Scientist: The target is exodeoxyribonuclease VIII from Salmonella enterica, possibly just one domain of it. Its site is almost entirely helical, and the binder is a 94-residue minibinder.

Target sequence: MDTEKTKSLDTGTAFHCRVLEPEEFSKRFIIAPEFNRRTSAGKEEEKTFLEECARTGITVLTAEEGRKIEFMYQSVMALTECIAGEVDQ

Starting binder: HNFSKLDMLFIILTIIALIVKKVPSPSSPEVEKYIKLANKYFNQLIKISKKMKKVGKYDKKLDKEFDKVAKKFEITVLKAAKVFMPILNKKKNQ

Backbone model:
Amino acid sequence: MDTEKTKSLDTGTAFHCRVLEPEEFSKRFIIAPEFNRRTSAGKEEEKTFLEECARTGITVLTAEEGRKIEFMYQSVMALTECIAGEVDQ
Amino acid sequence: HNFSKLDMLFIILTIIALIVKKVPSPSSPEVEKYIKLANKYFNQLIKISKKMKKVGKYDKKLDKEFDKVAKKFEITVLKAAKVFMPILNKKKNQ
């Protein structure tokens, strides 16, 4: 599997939602905390978190995916504001 | 940050779509045409990506199909940008 291609596309899907449908994004996606998978407690915490997300149908983004999406989001908003001017223009 | 070409194309398309939506203009139908076409190719990439994940290993045919559609997506996004920039400049001068 070409992980880079599929990873970029998953990130792009979530990013597109964040920019164009921000209220829907917060309902459909959650950014997972970083779990300490080296401990039994951390593994159980991850398992519990993922089971709850699966039960509610929410899409889980890794912490790394979340940081990338947030950086892309902030870049778009900054550039858009620069082009269109400030809110009070 | 290391951004792929595909990441940059998503950013460009999103900026154009957001500005067109936020600041409507009667002179934007060509830009909207390319945005719609780019979204069509984007949806095709999603479908190919799902097939790649289902296969679970490298598949040369799917990889080639992905690259073919990704090239169409790139060309379309860049056309949208090319048409969009002159419209934006005219709008700022109003």

How do they fit together?

Colleague: All structures and binding effects here come from computational prediction, not laboratory measurement. Binder helix 1 lies along a hydrophobic surface including target F15, V19, M72 and I83. Helix 2 covers target L9 and T13, and helix 3 forms salt bridges with target K5. Each candidate is compared with the parent sequence, the best binder so far.

Scientist: What does D7Q do? Binder D7 hydrogen-bonds to target S8 and forms a salt bridge with target K68.

Colleague: Predicted binding is unchanged, so the parent sequence stays. Glutamine rests against target T11 instead, suggesting that those polar links are replaceable.

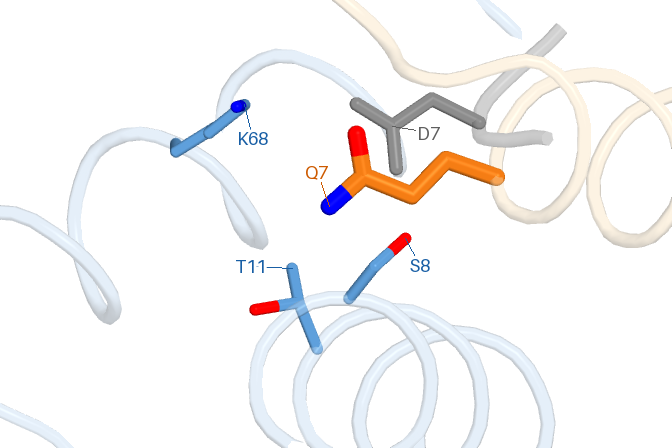
D7Q beside target S8, T11 and K68, with the old side chain gray, the new one orange and target residues blue. Here and below, any dashes link polar atoms that lie close in one sampled model; the text follows the consensus of the predictions, so the two can differ.

Scientist: And F42E, where the phenylalanine lies against target L9 and T13?

Colleague: Predicted binding is greatly improved, and F42E is carried forward. Glutamate keeps the contact with target T13 and hydrogen-bonds to target H16, while binder L6 settles against target S8 and L9. Removing a bulky ring from this partly polar patch may matter more than the new bond.

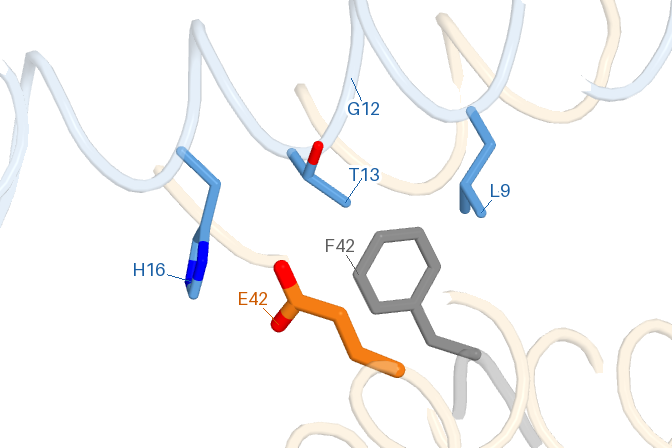
F42E with target L9, G12, T13 and H16.

Scientist: How about L6Q/I19A? Binder L6 touches target S8 and L9, and binder I19 touches target I83.

Colleague: That candidate ranks far worse, with no reliable placement on the target. Losing hydrophobic side chains at both ends of helix 1 is a plausible cause, though their effects can't be separated.

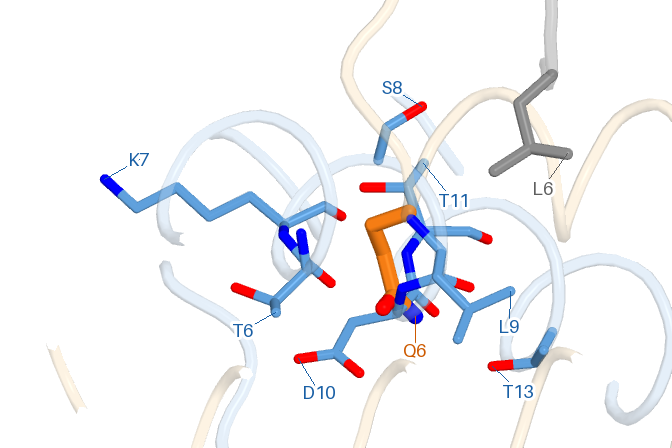
L6Q overlaid on the parent pose, with target S8, L9 and nearby residues.

Scientist: In K22Q/F66L, binder K22 has no consistent partner, while binder F66 sits against target K5 and L9. What happens?

Colleague: The pair is predicted to be harmless, but isn't kept. Glutamine grazes target T80, and leucine still meets target K5, so a smaller hydrophobic residue seems adequate there.

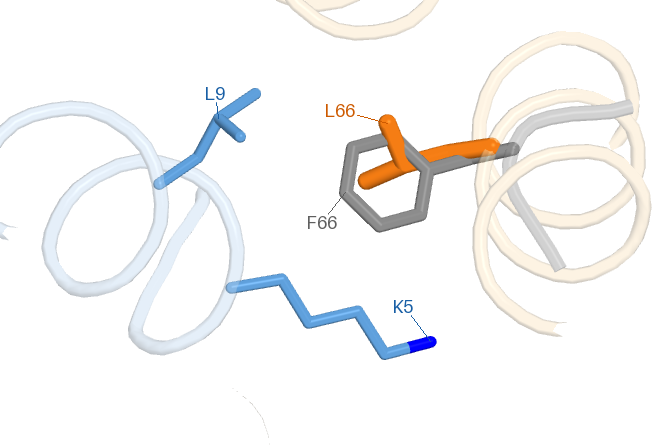
F66L beside target K5 and L9.

Scientist: What about D7S/L13N? Binder D7 pairs with target K68, and binder L13 leans on target H16.

Colleague: Predicted binding is reduced. Serine only brushes target S8, asparagine scarcely reaches target H16, and binder F10 loses that histidine too. Thinner packing around it may be responsible, but neither mutation is tested alone.

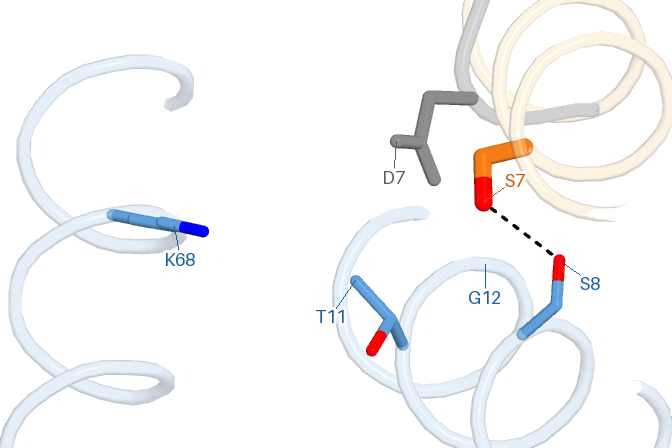
D7S with target S8, T11, G12 and K68.

Scientist: K21T/S49F changes two light contacts: binder K21 with target L20, and binder S49 with target T6 and L9. How does it fare?

Colleague: It scores far below the parent sequence, and no dependable complex emerges. Phenylalanine might crowd a space suited to serine, although K21T could contribute.

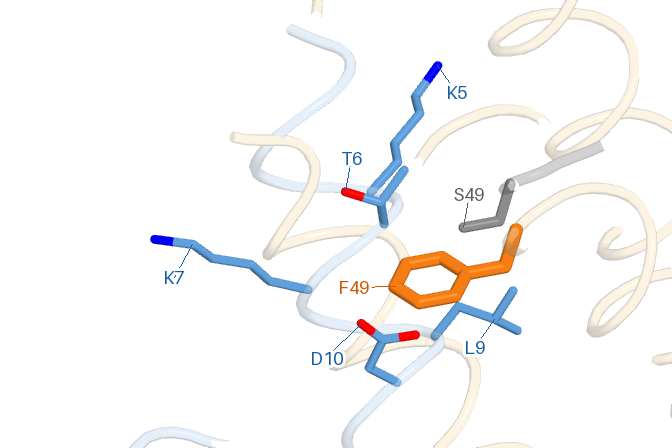
S49F overlaid on the parent pose, near target T6, L9 and D10.

Scientist: And T14D/I46L? Binder T14 contacts target F15 and V19, and binder I46 contacts target T13.

Colleague: Together they are predicted to diminish binding. Aspartate hydrogen-bonds to target H16 and keeps target V19 but leaves target F15, while leucine touches target L9 and T13. A charge in such hydrophobic surroundings may cost more than the bond returns.

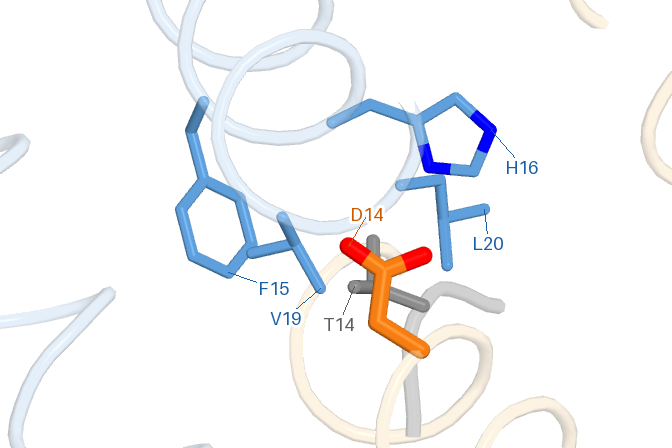
T14D among target F15, H16, V19 and L20.

Scientist: What follows from D7E/K92L? Binder D7 has its bridge to target K68, and binder K92 just reaches target E86.

Colleague: This pair is predicted to boost binding, and both mutations join the parent sequence. Glutamate retains the bridge and adds contact with target S8 and T11, while leucine rests on target E86. Extra packing at either position could explain the gain.

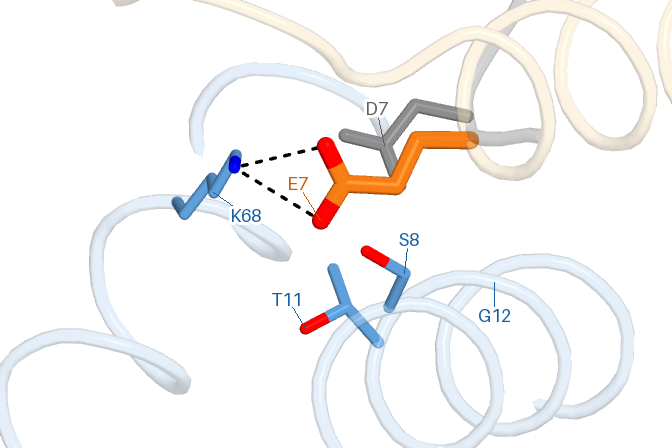
D7E with target S8, T11, G12 and K68.

Scientist: Binder L45 sits on target L9. What does L45V do?

Colleague: It ranks about the same and isn't adopted. Valine still reaches target L9, apparently well enough despite its shorter length.

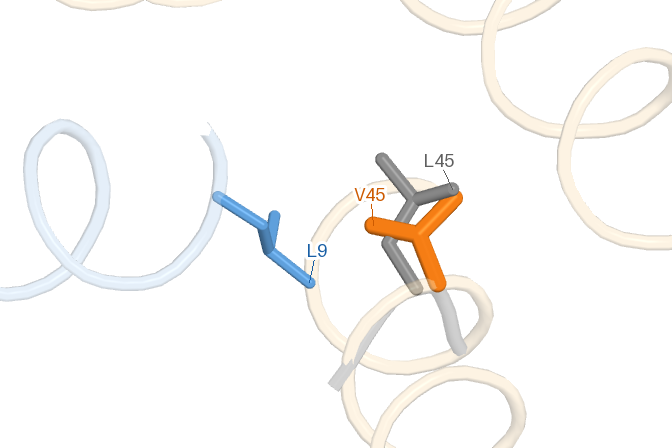
L45V next to target L9.

Scientist: How about F66W/L92Y? Binder F66 meets target K5 and L9, and binder L92 meets target E86.

Colleague: The candidate ranks worse. Both new residues keep those partners, and tyrosine adds a hydrogen bond to the backbone of target I83. The contacts don't explain the decline.

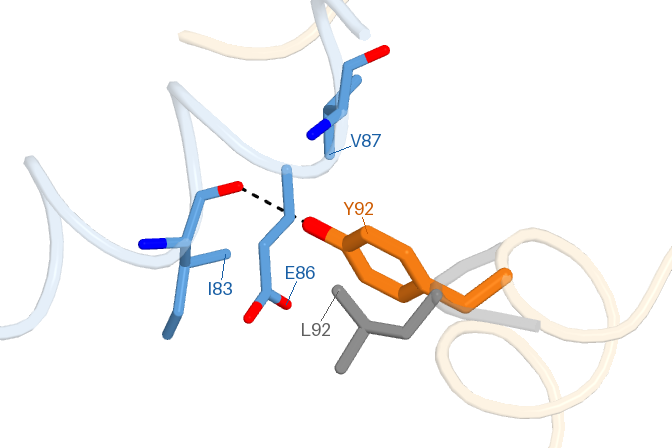
L92Y with target I83, E86 and V87.

Scientist: And V23M/S49W? Binder V23, in a loop, lies against target A84 and V87, while binder S49 skims target T6 and L9.

Colleague: Predicted binding is sharply reduced. Tryptophan contacts target T6, L9 and D10, hydrogen-bonding to the last, but methionine finds no stable partner and binder K53 loses its salt bridge to target D10. The large ring may displace its neighbours, the lost loop contact may matter, or both.

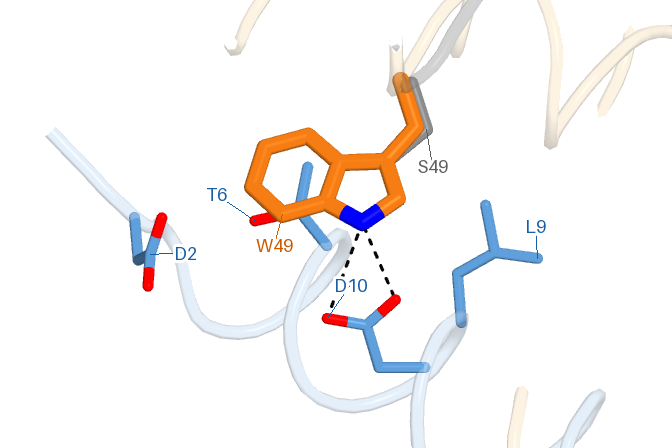
S49W with target D2, T6, L9 and D10.

Scientist: What about E42V? In the current parent sequence, the glutamate rests on target T13.

Colleague: Predicted binding is unchanged, and glutamate stays. Valine makes only glancing contact with target T13, which suggests that the earlier gain owes more to removing phenylalanine than to adding a charge.

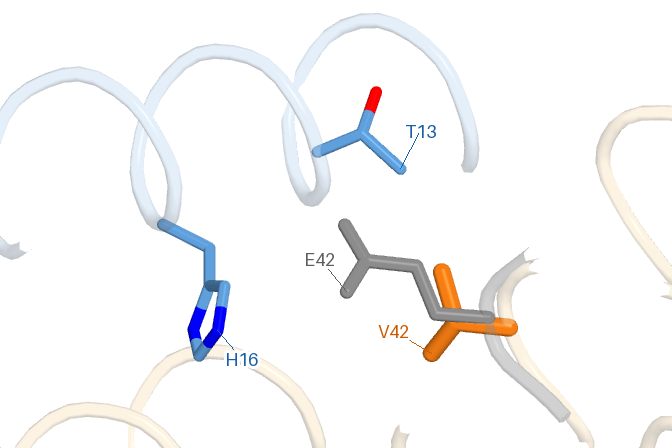
E42V beside target T13 and H16.

Scientist: Binder D63 forms a salt bridge with target K5. How does D63Y fare?

Colleague: It scores level with the parent sequence and is set aside. Tyrosine lies against target M1 and K5, so packing may compensate for the lost charge pair.

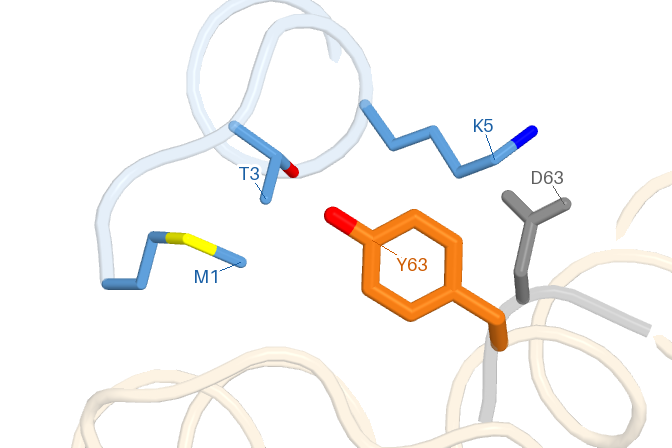
D63Y with target M1, T3 and K5.

Scientist: In S4Y/K21W, binder S4 hydrogen-bonds to target S8, and binder K21 to the backbone of target L20. What is the result?

Colleague: The combination is predicted to be harmful. Both bonds disappear, with tyrosine hardly touching target S8 and tryptophan lacking a steady contact. Binder F3 also leaves target K68 and M72. Large rings seem poor substitutes for these polar links, though either could be responsible.

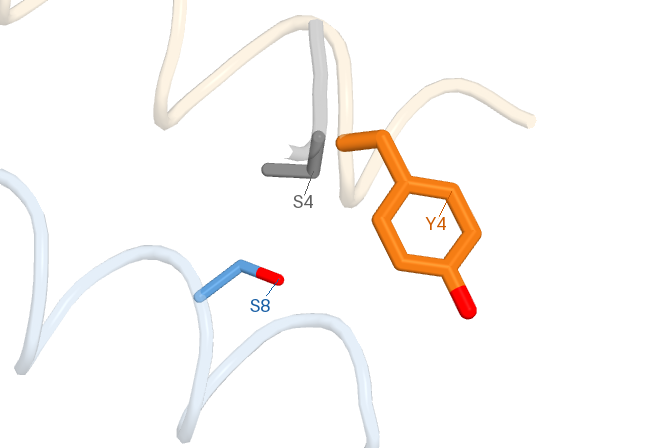
S4Y next to target S8.

Scientist: And E7I? The glutamate touches target S8 and T11 and bridges to target K68.

Colleague: That is predicted to be harmless, and the parent sequence stands. Isoleucine keeps target S8 and T11 without the bridge. As with D7Q, the charge appears dispensable.

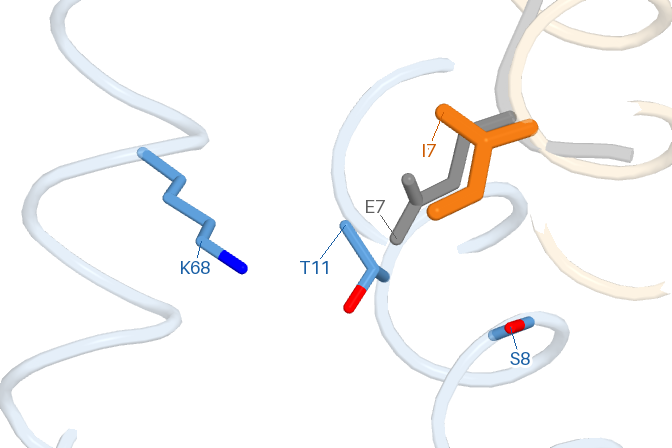
E7I with target S8, T11 and K68.

Scientist: What does F10R/K57L do? Binder F10 nestles among target L9, G12, T13 and H16, while binder K57 brushes target M1.

Colleague: It ranks far worse, and its position on the target is uncertain. Having no side chain, target G12 probably leaves a hollow that suits a flat ring better than charged arginine. Still, a contribution from K57L can't be excluded.

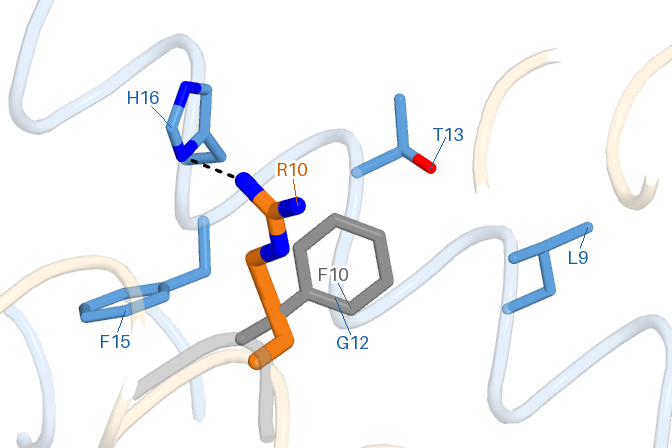
F10R with target L9, G12, T13, F15 and H16.

Scientist: Binder P26 is in a loop, without a regular target contact. What about P26L?

Colleague: Predicted binding is improved, so P26L is carried forward. Leucine lightly touches target I83 and V87, and binder I15 gains contact with target L79. It may extend the hydrophobic surface, or removing proline may let the loop settle differently.

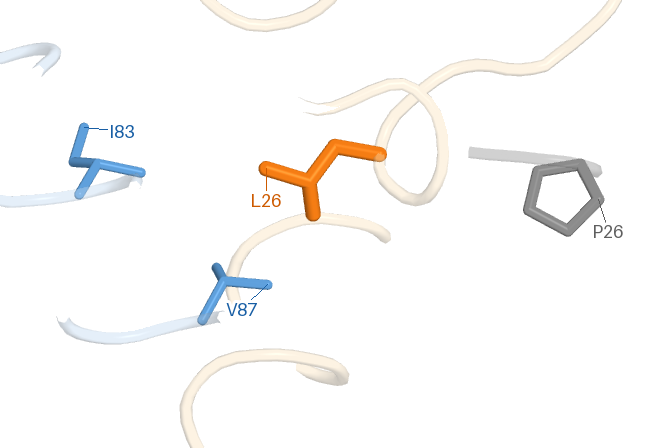
P26L near target I83 and V87, with the old binder overlaid on the new pose.

Scientist: And L26H/E42D? Binder L26 grazes target I83 and V87, while binder E42 now contacts target T13 and H16, hydrogen-bonding to the latter.

Colleague: This candidate scores below the parent sequence. The new histidine rests on target V87, but aspartate only skims target L9, T13 and H16. Binder T14 takes over the hydrogen bond, and binder I15 loses target L79. Since valine is tolerated at binder position 42, the more polar loop may be the cause, but neither mutation is isolated.

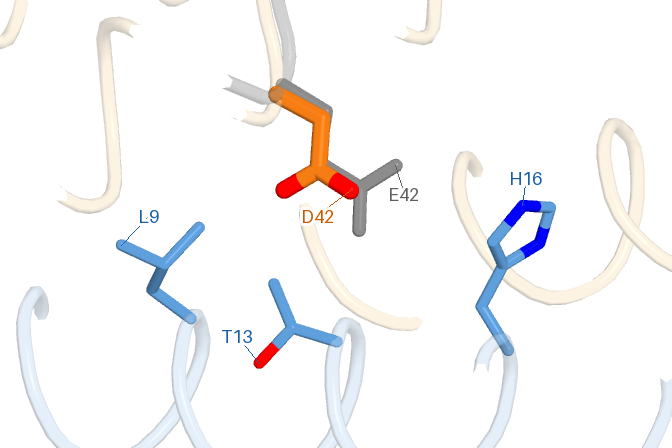
E42D beside target L9, T13 and H16.

Scientist: Which design ranks best overall?

Colleague: The one carrying D7E/P26L/F42E/K92L, whose predicted binding is greatly improved over the start.

Its sequence is: HNFSKLEMLFIILTIIALIVKKVPSLSSPEVEKYIKLANKYENQLIKISKKMKKVGKYDKKLDKEFDKVAKKFEITVLKAAKVFMPILNKKLNQ

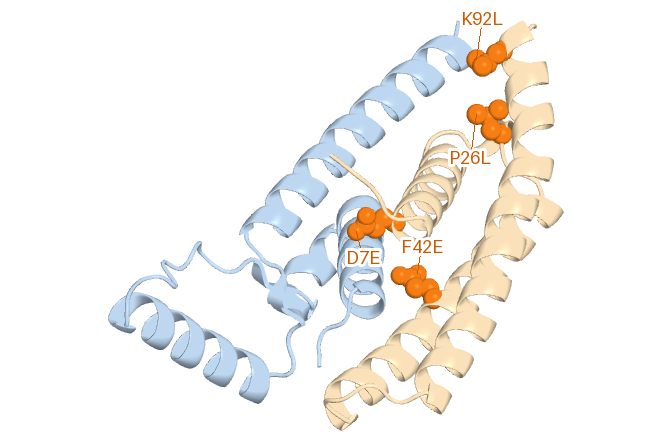
The whole final complex, with the target pale blue, the binder pale orange and side chains that differ from the start as orange spheres.

Scientist: So what does this target want from a binder?

Colleague: The predictions favor a largely hydrophobic helix 1, with binder L6 on target L9, the ring of binder F10 over target G12, uncharged binder T14 by target F15, and binder I19 on target I83. Nonpolar binder V23 and L26 extend that surface toward target V87, while binder S4 and K21 supply hydrogen bonds. Most of this rests on paired mutations, so individual roles are inferred.

At binder position 42, they favor glutamate or valine over phenylalanine. Position 7 accepts glutamate or isoleucine, leucine appears to suit position 92, and the salt bridges from positions 7 and 63 each look replaceable. They disfavor candidates with charge at binder positions 10 or 14, or large rings at 4, 21 and especially 49, even where these bring new contacts.